# Substitutions in a minibinder against an ImmA/IrrE family metallo-endopeptidase

The starting design is an 85-residue, three-helix minibinder that sits against a largely helical surface of the ImmA/IrrE family metallo-endopeptidase from Weissella paramesenteroides. All structures and binding outcomes here are a model's in silico predictions, not measurements.

Target sequence: MKLPNEVNVSGINYRVSEVNQIEHDDANWGVTIYETHQIQIKKSLDKERKRQIFIHEVLHAVFFESGYKEHDEEMIDRISTTLAGTLKKQGNSLNYLV

Starting design: SEIEELADKLIFEFLDLIAEFLKAHAAAPGPIDEEDIRKTLYSGDDSMEEALQALGKGDMDKARKIFKKMKKKMEKRIKELKAQQ

Co-folded model of the target and the binder:
Amino acid sequence: MKLPNEVNVSGINYRVSEVNQIEHDDANWGVTIYETHQIQIKKSLDKERKRQIFIHEVLHAVFFESGYKEHDEEMIDRISTTLAGTLKKQGNSLNYLV
Amino acid sequence: SEIEELADKLIFEFLDLIAEFLKAHAAAPGPIDEEDIRKTLYSGDDSMEEALQALGKGDMDKARKIFKKMKKKMEKRIKELKAQQ
């Protein structure tokens, strides 16, 4: 499963890349860099986790570009887990979600 | 691939709606109503918490119904918040 190369957030294009390590914390699986409009995802994650962390980082960009200085990590985790879980179960029944 | 594209479209549509909802809250007069945001997105009726619980049980039909209701609730709140502007 491949992540998109970019995502538009409130009219701003964020560049998406997979990296070997998030420099400041080995336990970090993703980062949103607001100053240069980048989202970085740890390359070693499996595909289900990459999808979840991608949505998680996009949500950080959404909160930031909407003017929020503080982002509720638990809310972002639950939204990203829920949306990623929807994709996980997308076998032949995906047609019903449209 | 076609199934993944459709699911991605749905997810991005939902993320765009969340962004509009948060922006409408930020633009409304007075302090940001953090309780409305939390209840709508996180822990209220027809919220991500209920959708997550349904997905955890494997109940895709329930999860889809919750997403549909949540979308309608956000659209209504966006309209109401913009009317305060």

Binder helix 1 lays Ile11, Phe12, Phe14, Leu15, Ile18, Ala19 and Leu22 along a hydrophobic surface that includes target Phe54, Leu59, Val62, Phe63 and Leu83. Binder Asp8 forms a salt bridge with target Arg51. Helix 2 follows the target helix from Met75 to Thr86, while helix 3 makes little contact. Each step alters the best binder so far, called the parent, and is compared with it.

Step 1. F12L, in helix 1, lowers predicted affinity. The phenylalanine ring touches target Val7 and Phe54, whereas leucine reaches only Phe54. The smaller side chain probably covers this nonpolar patch less fully, and the parent keeps Phe12.

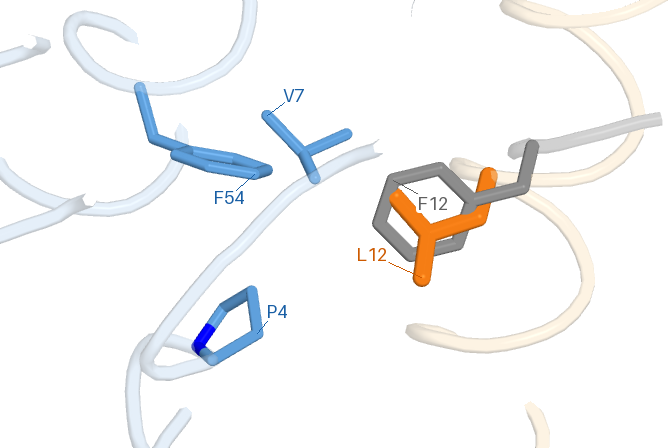
F12L beside target Pro4, Val7 and Phe54, with the old side chain in gray, the new one in orange and target residues in blue. In every panel, a dashed line is a polar contact in that particular model; the discussion ignores those that don't recur across predictions.

Step 2. With E4R, near the start of helix 1, predicted binding is greatly reduced. Binder Glu4 only grazes target Met1, and the variant cannot be placed reliably on the target. The contacts do not explain why this charge reversal costs so much.

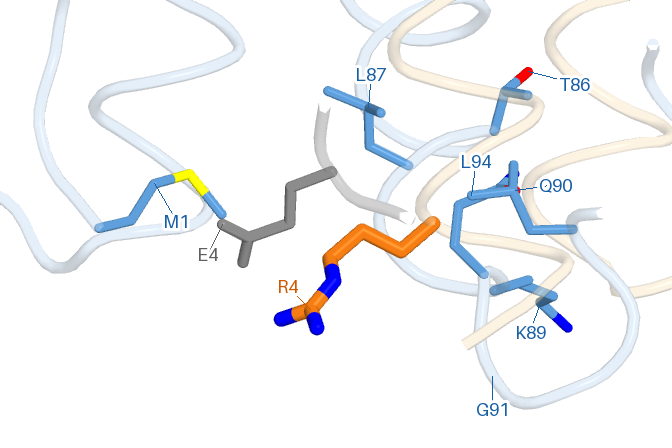
E4R laid onto the parent's pose, near target Met1, Lys89, Gln90 and Leu94.

Step 3. K23I in helix 1, with Y42L and L55S in helix 2, leaves predicted binding essentially unchanged. Binder Ile23 settles against target Ser66, which the lysine only brushed. Binder Leu42 retains target Met75 and Arg78 but loses Glu74, and binder Ser55 still meets target Thr86. Small gains and losses may cancel, and the parent stays.

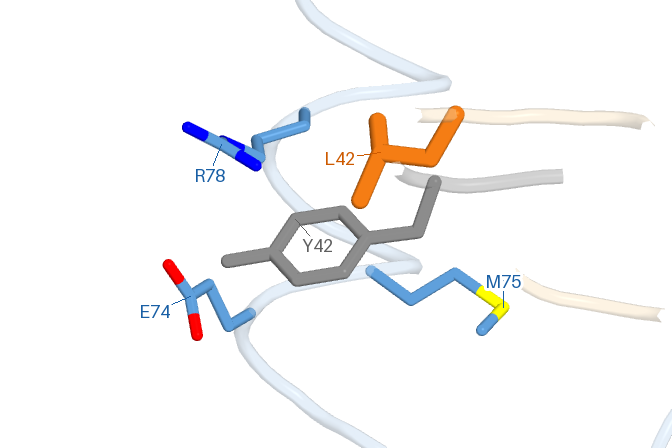
Y42L with target Glu74, Met75 and Arg78.

Step 4. I18M, in helix 1, scores far below the parent. Binder Ile18 rests on target Leu59, but the methionine variant has no dependable pose to compare. One possible reading is that this site suits a compact, branched side chain better than a long, flexible one.

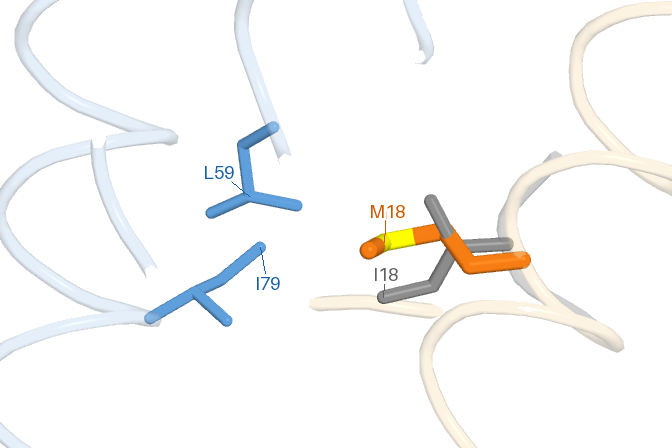
I18M with target Leu59 and Ile79.

Step 5. When H25Y and A26K in helix 1 are combined with S43P in helix 2, predicted affinity increases. Binder Lys26 lies against target Gly67 and Tyr68, where alanine reached only Tyr68. Binder Tyr25 skims that same tyrosine, as the histidine did, and position 43 has no lasting contact before or after. The pose also shifts, and the salt bridge from binder Glu49 to target Arg78 is lost. Lysine's long aliphatic stem may add useful packing, but no single substitution can be credited. All three are carried forward.

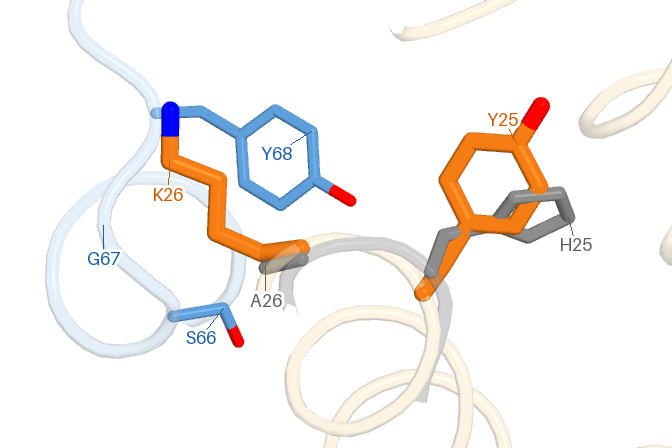
A26K and H25Y beside target Ser66, Gly67 and Tyr68.

Step 6. K23Y, in helix 1, improves predicted binding and joins the parent. Both side chains contact target Ser66, and the new contacts appear elsewhere: binder Phe14, Ile18 and Leu41 meet target Leu83, Ile79 and Met75, respectively. The ring may help the binder seat more closely, although its own contact does not explain the gain.

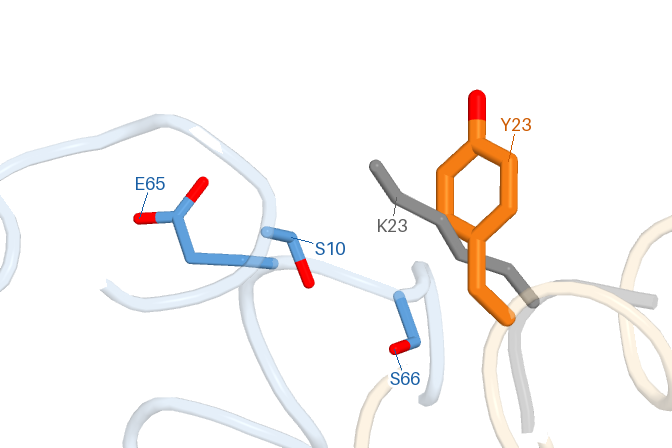
K23Y near target Ser10, Glu65 and Ser66.

Step 7. Predicted affinity decreases with E34W and E49K in helix 2 and K73A in helix 3. Binder Trp34 replaces an acid close to target Asp72 and spreads over target Phe63, Tyr68, Glu70 and Asp72. Binder Lys49 gives up the glutamate's salt bridge to target Arg78 and its contact with target Thr82, while position 73 stays off the interface. The charge reversal may outweigh the new packing, but the effects are not separated.

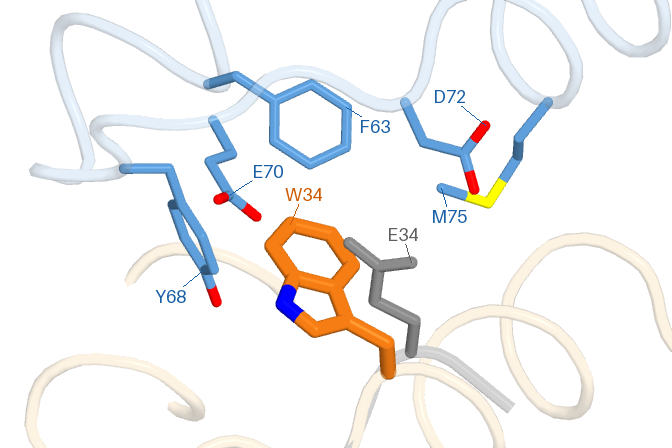
E34W among target Phe63, Tyr68, Glu70, Asp72 and Met75.

Step 8. D45L, in helix 2, scores above the parent and is kept. The aspartate has no persistent target contact, whereas leucine nestles among target Arg78, Ile79, Thr82 and Leu83. Because a carboxylate is costly to bury, the gain probably comes from filling this mostly nonpolar site with a hydrophobic side chain of suitable size.

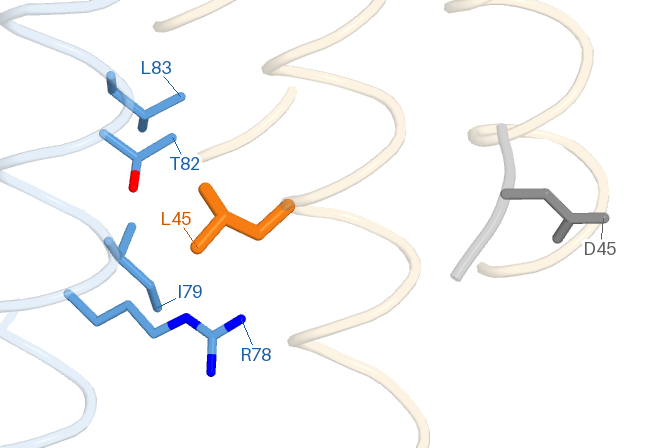
D45L with target Arg78, Ile79, Thr82 and Leu83, the old binder laid onto the new pose.

Step 9. L45W, at the same position, sharply lowers predicted affinity. Tryptophan still contacts target Arg78, Ile79 and Thr82 and adds a hydrogen bond to the threonine, but it loses target Leu83. The broad, rigid ring seems to fit less well than leucine, which remains in the parent.

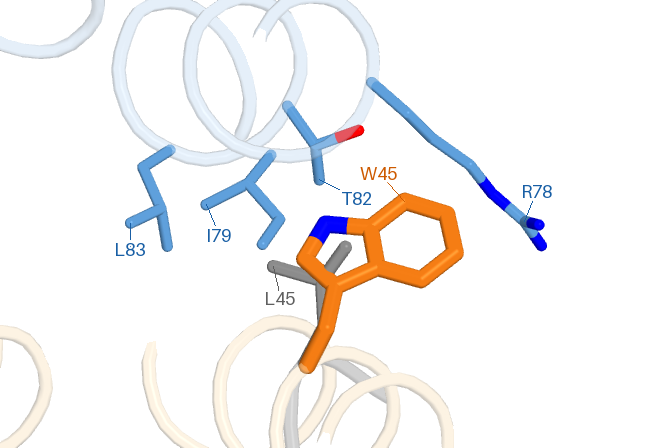
L45W with target Arg78, Ile79, Thr82 and Leu83.

Step 10. Q84M, at the end of helix 3, makes no appreciable difference to predicted binding. Neither side chain engages the target, consistent with a position outside the interface, and the substitution is not kept.

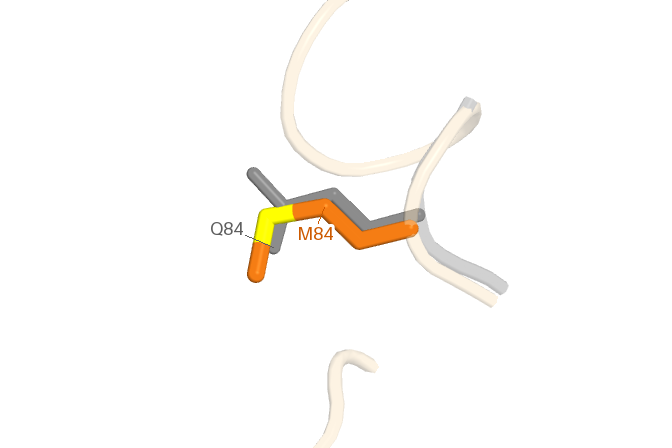
Q84M, with no target residue near enough to draw.

Step 11. E49Y, in helix 2, scores level with the parent and is not adopted. Tyrosine lies against target Thr82 and Thr86 just as glutamate does in this parent, suggesting that the negative charge is dispensable here.

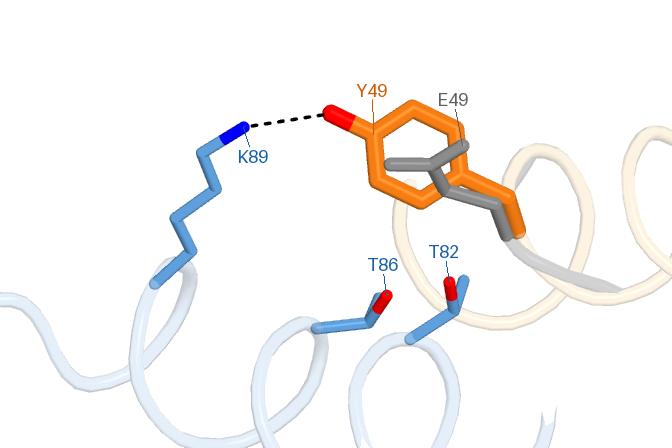
E49Y near target Thr82, Thr86 and Lys89.

Step 12. Predicted affinity is much lower with I11K and K26H in helix 1 and I37S in helix 2. Binder Lys11 keeps the isoleucine's contact with target Leu83 and hydrogen-bonds to its backbone, but brings a positive charge near target Arg51. Binder His26 trades a backbone hydrogen bond with target Tyr68 for a bond to the backbone of target Ser66. Binder Ser37 loses the packing against target Met75. Charge repulsion and lost hydrophobic contact are plausible causes, though neither is tested alone.

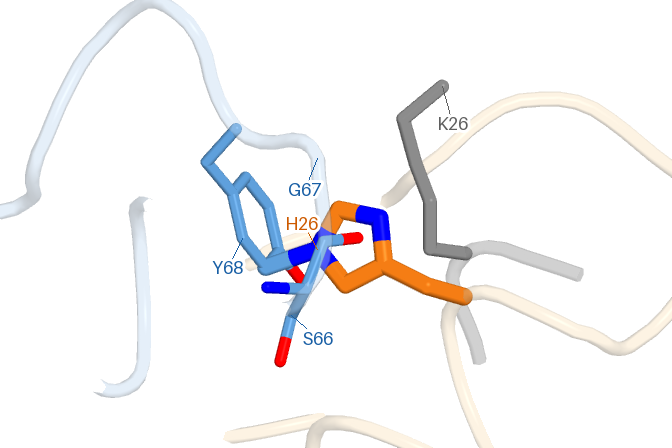
K26H beside target Ser66, Gly67 and Tyr68.

Step 13. After E34N, in helix 2, predicted binding is about the same. Asparagine removes a negative charge near target Glu70 and Asp72 and rests against the latter. The apparent repulsion therefore seems to cost little, and the parent retains Glu34.

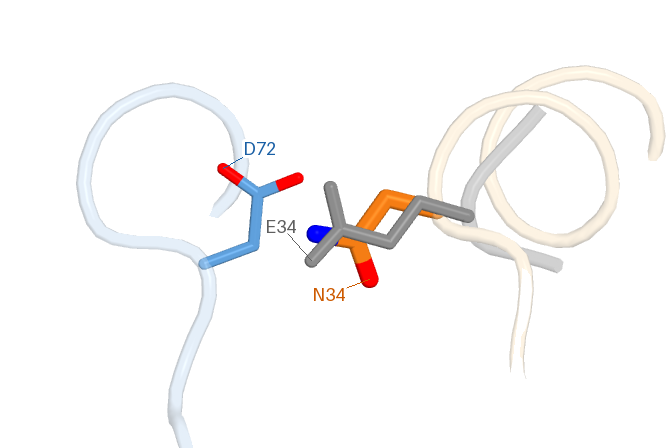
E34N next to target Asp72.

Step 14. Y23T in helix 1, with E34Y and K57H in helix 2, scores on a par with the parent. Binder Thr23 hydrogen-bonds to target Ser66 in place of the ring's packing. Binder Tyr34 covers target Tyr68, Glu70 and Asp72 and bonds to the Glu70 backbone, while binder His57 loses a faint contact with target Gln90. The added interactions bring no net predicted benefit, and none of the three is kept.

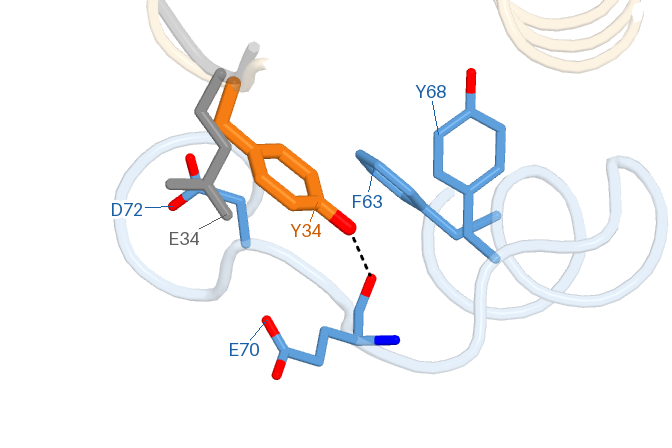
E34Y among target Phe63, Tyr68, Glu70 and Asp72.

Step 15. Q53A, G56A and K57E, late in helix 2, leave predicted affinity little changed. Binder Ala56 meets target Gln90 more firmly than glycine did, position 53 still only grazes target Thr86, and position 57 loses its light touch on target Gln90. This edge of the interface appears tolerant, and the parent stands.

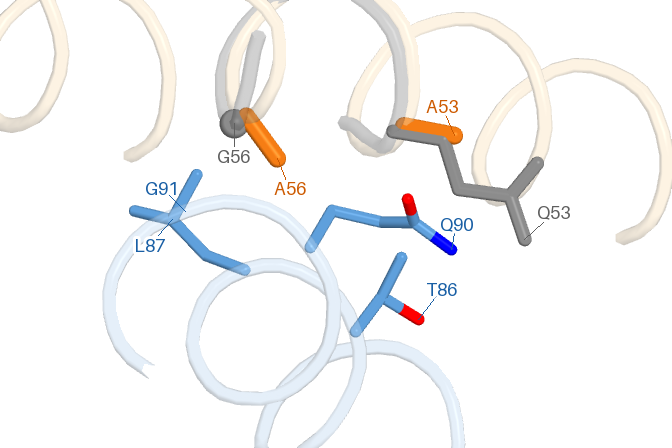
G56A and Q53A near target Thr86, Leu87, Gln90 and Gly91.

Step 16. L22W in helix 1, with E49T and L52I in helix 2, strongly reduces predicted binding. Binder Trp22 keeps target Phe63 and Tyr68 and reaches target Met75, but the backbone hydrogen bond to Tyr68 disappears. Binder Thr49 loses target Thr82, and binder Ile52 exchanges target Leu83 for Leu87. The salt bridge from binder Asp8 to target Arg51 also breaks. The altered shapes may disturb the fit along both helices, though the cause cannot be assigned to one substitution.

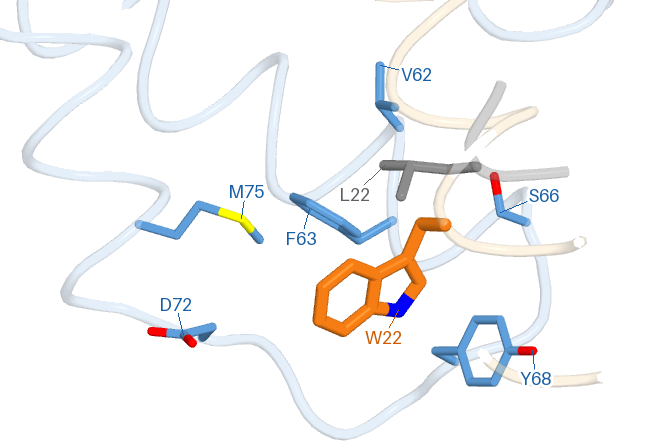
L22W with target Val62, Phe63, Tyr68 and Met75.

Step 17. The variant with I11Y in helix 1 and L41F and L55I in helix 2 scores far below the parent. Binder Tyr11 leaves target Leu83 for target Met1, Arg51 and Ile55. Binder Phe41 firms up a marginal contact with target Met75, and binder Ile55 loses one with target Leu87. A ring may be too bulky at position 11, but the accompanying substitutions leave this uncertain.

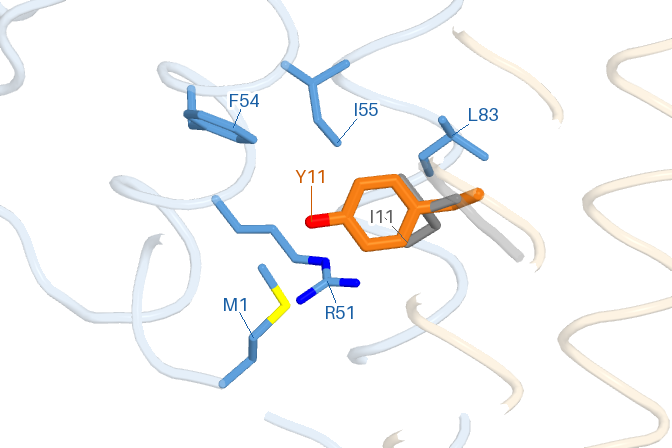
I11Y with target Met1, Arg51, Phe54, Ile55 and Leu83.

Step 18. With G56Y, in helix 2, predicted binding is effectively unchanged. Tyrosine leans on target Leu87, which glycine scarcely reached, while binder Leu52 loses target Leu83. The two changes may offset each other, and the parent is retained.

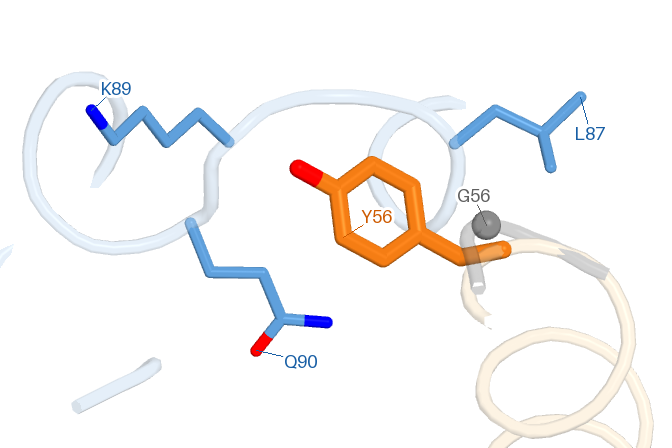
G56Y near target Leu87, Lys89 and Gln90.

The best design overall is the one from step 8, carrying K23Y, H25Y, A26K, S43P and D45L. Its predicted affinity is much higher than that of the starting design, and its interface is modelled with confidence.

Final design: SEIEELADKLIFEFLDLIAEFLYAYKAAPGPIDEEDIRKTLYPGLDSMEEALQALGKGDMDKARKIFKKMKKKMEKRIKELKAQQ

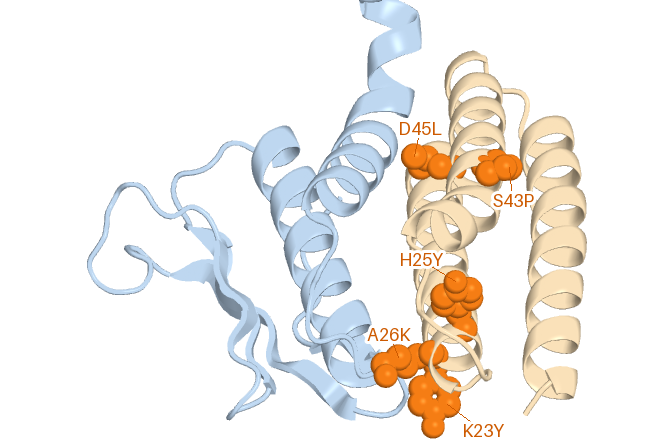
The final complex, with the target in pale blue, the binder in pale orange and side chains that differ from the start as orange spheres.

Against this target, the predictions favor a closely fitted hydrophobic face spanning two helices. On binder helix 1, they prefer an aromatic Phe12 against target Phe54 and a branched Ile18 against target Leu59 and Ile79. Combined substitutions suggest, less firmly, keeping aliphatic binder Ile11 on target Leu83 and binder Leu22 on target Phe63 and Tyr68. At one end of this face, binder Asp8 pairs with target Arg51. At the other, binder Tyr23 and the long Lys26 cover target Ser66 to Tyr68, although the lysine's contribution is not isolated.

On helix 2, the clearest predicted preference is for a medium-sized aliphatic residue, Leu45, facing target Ile79, Thr82 and Leu83, with binder Met48 and Leu52 extending that surface. The predictions disfavor tryptophan at binder position 45, methionine at 18, leucine at 12, arginine at 4 and possibly charge or bulk at 11. Extra contacts at peripheral positions 34 and 56 bring no evident benefit, so side-chain shape in the hydrophobic center appears to matter most for predicted binding.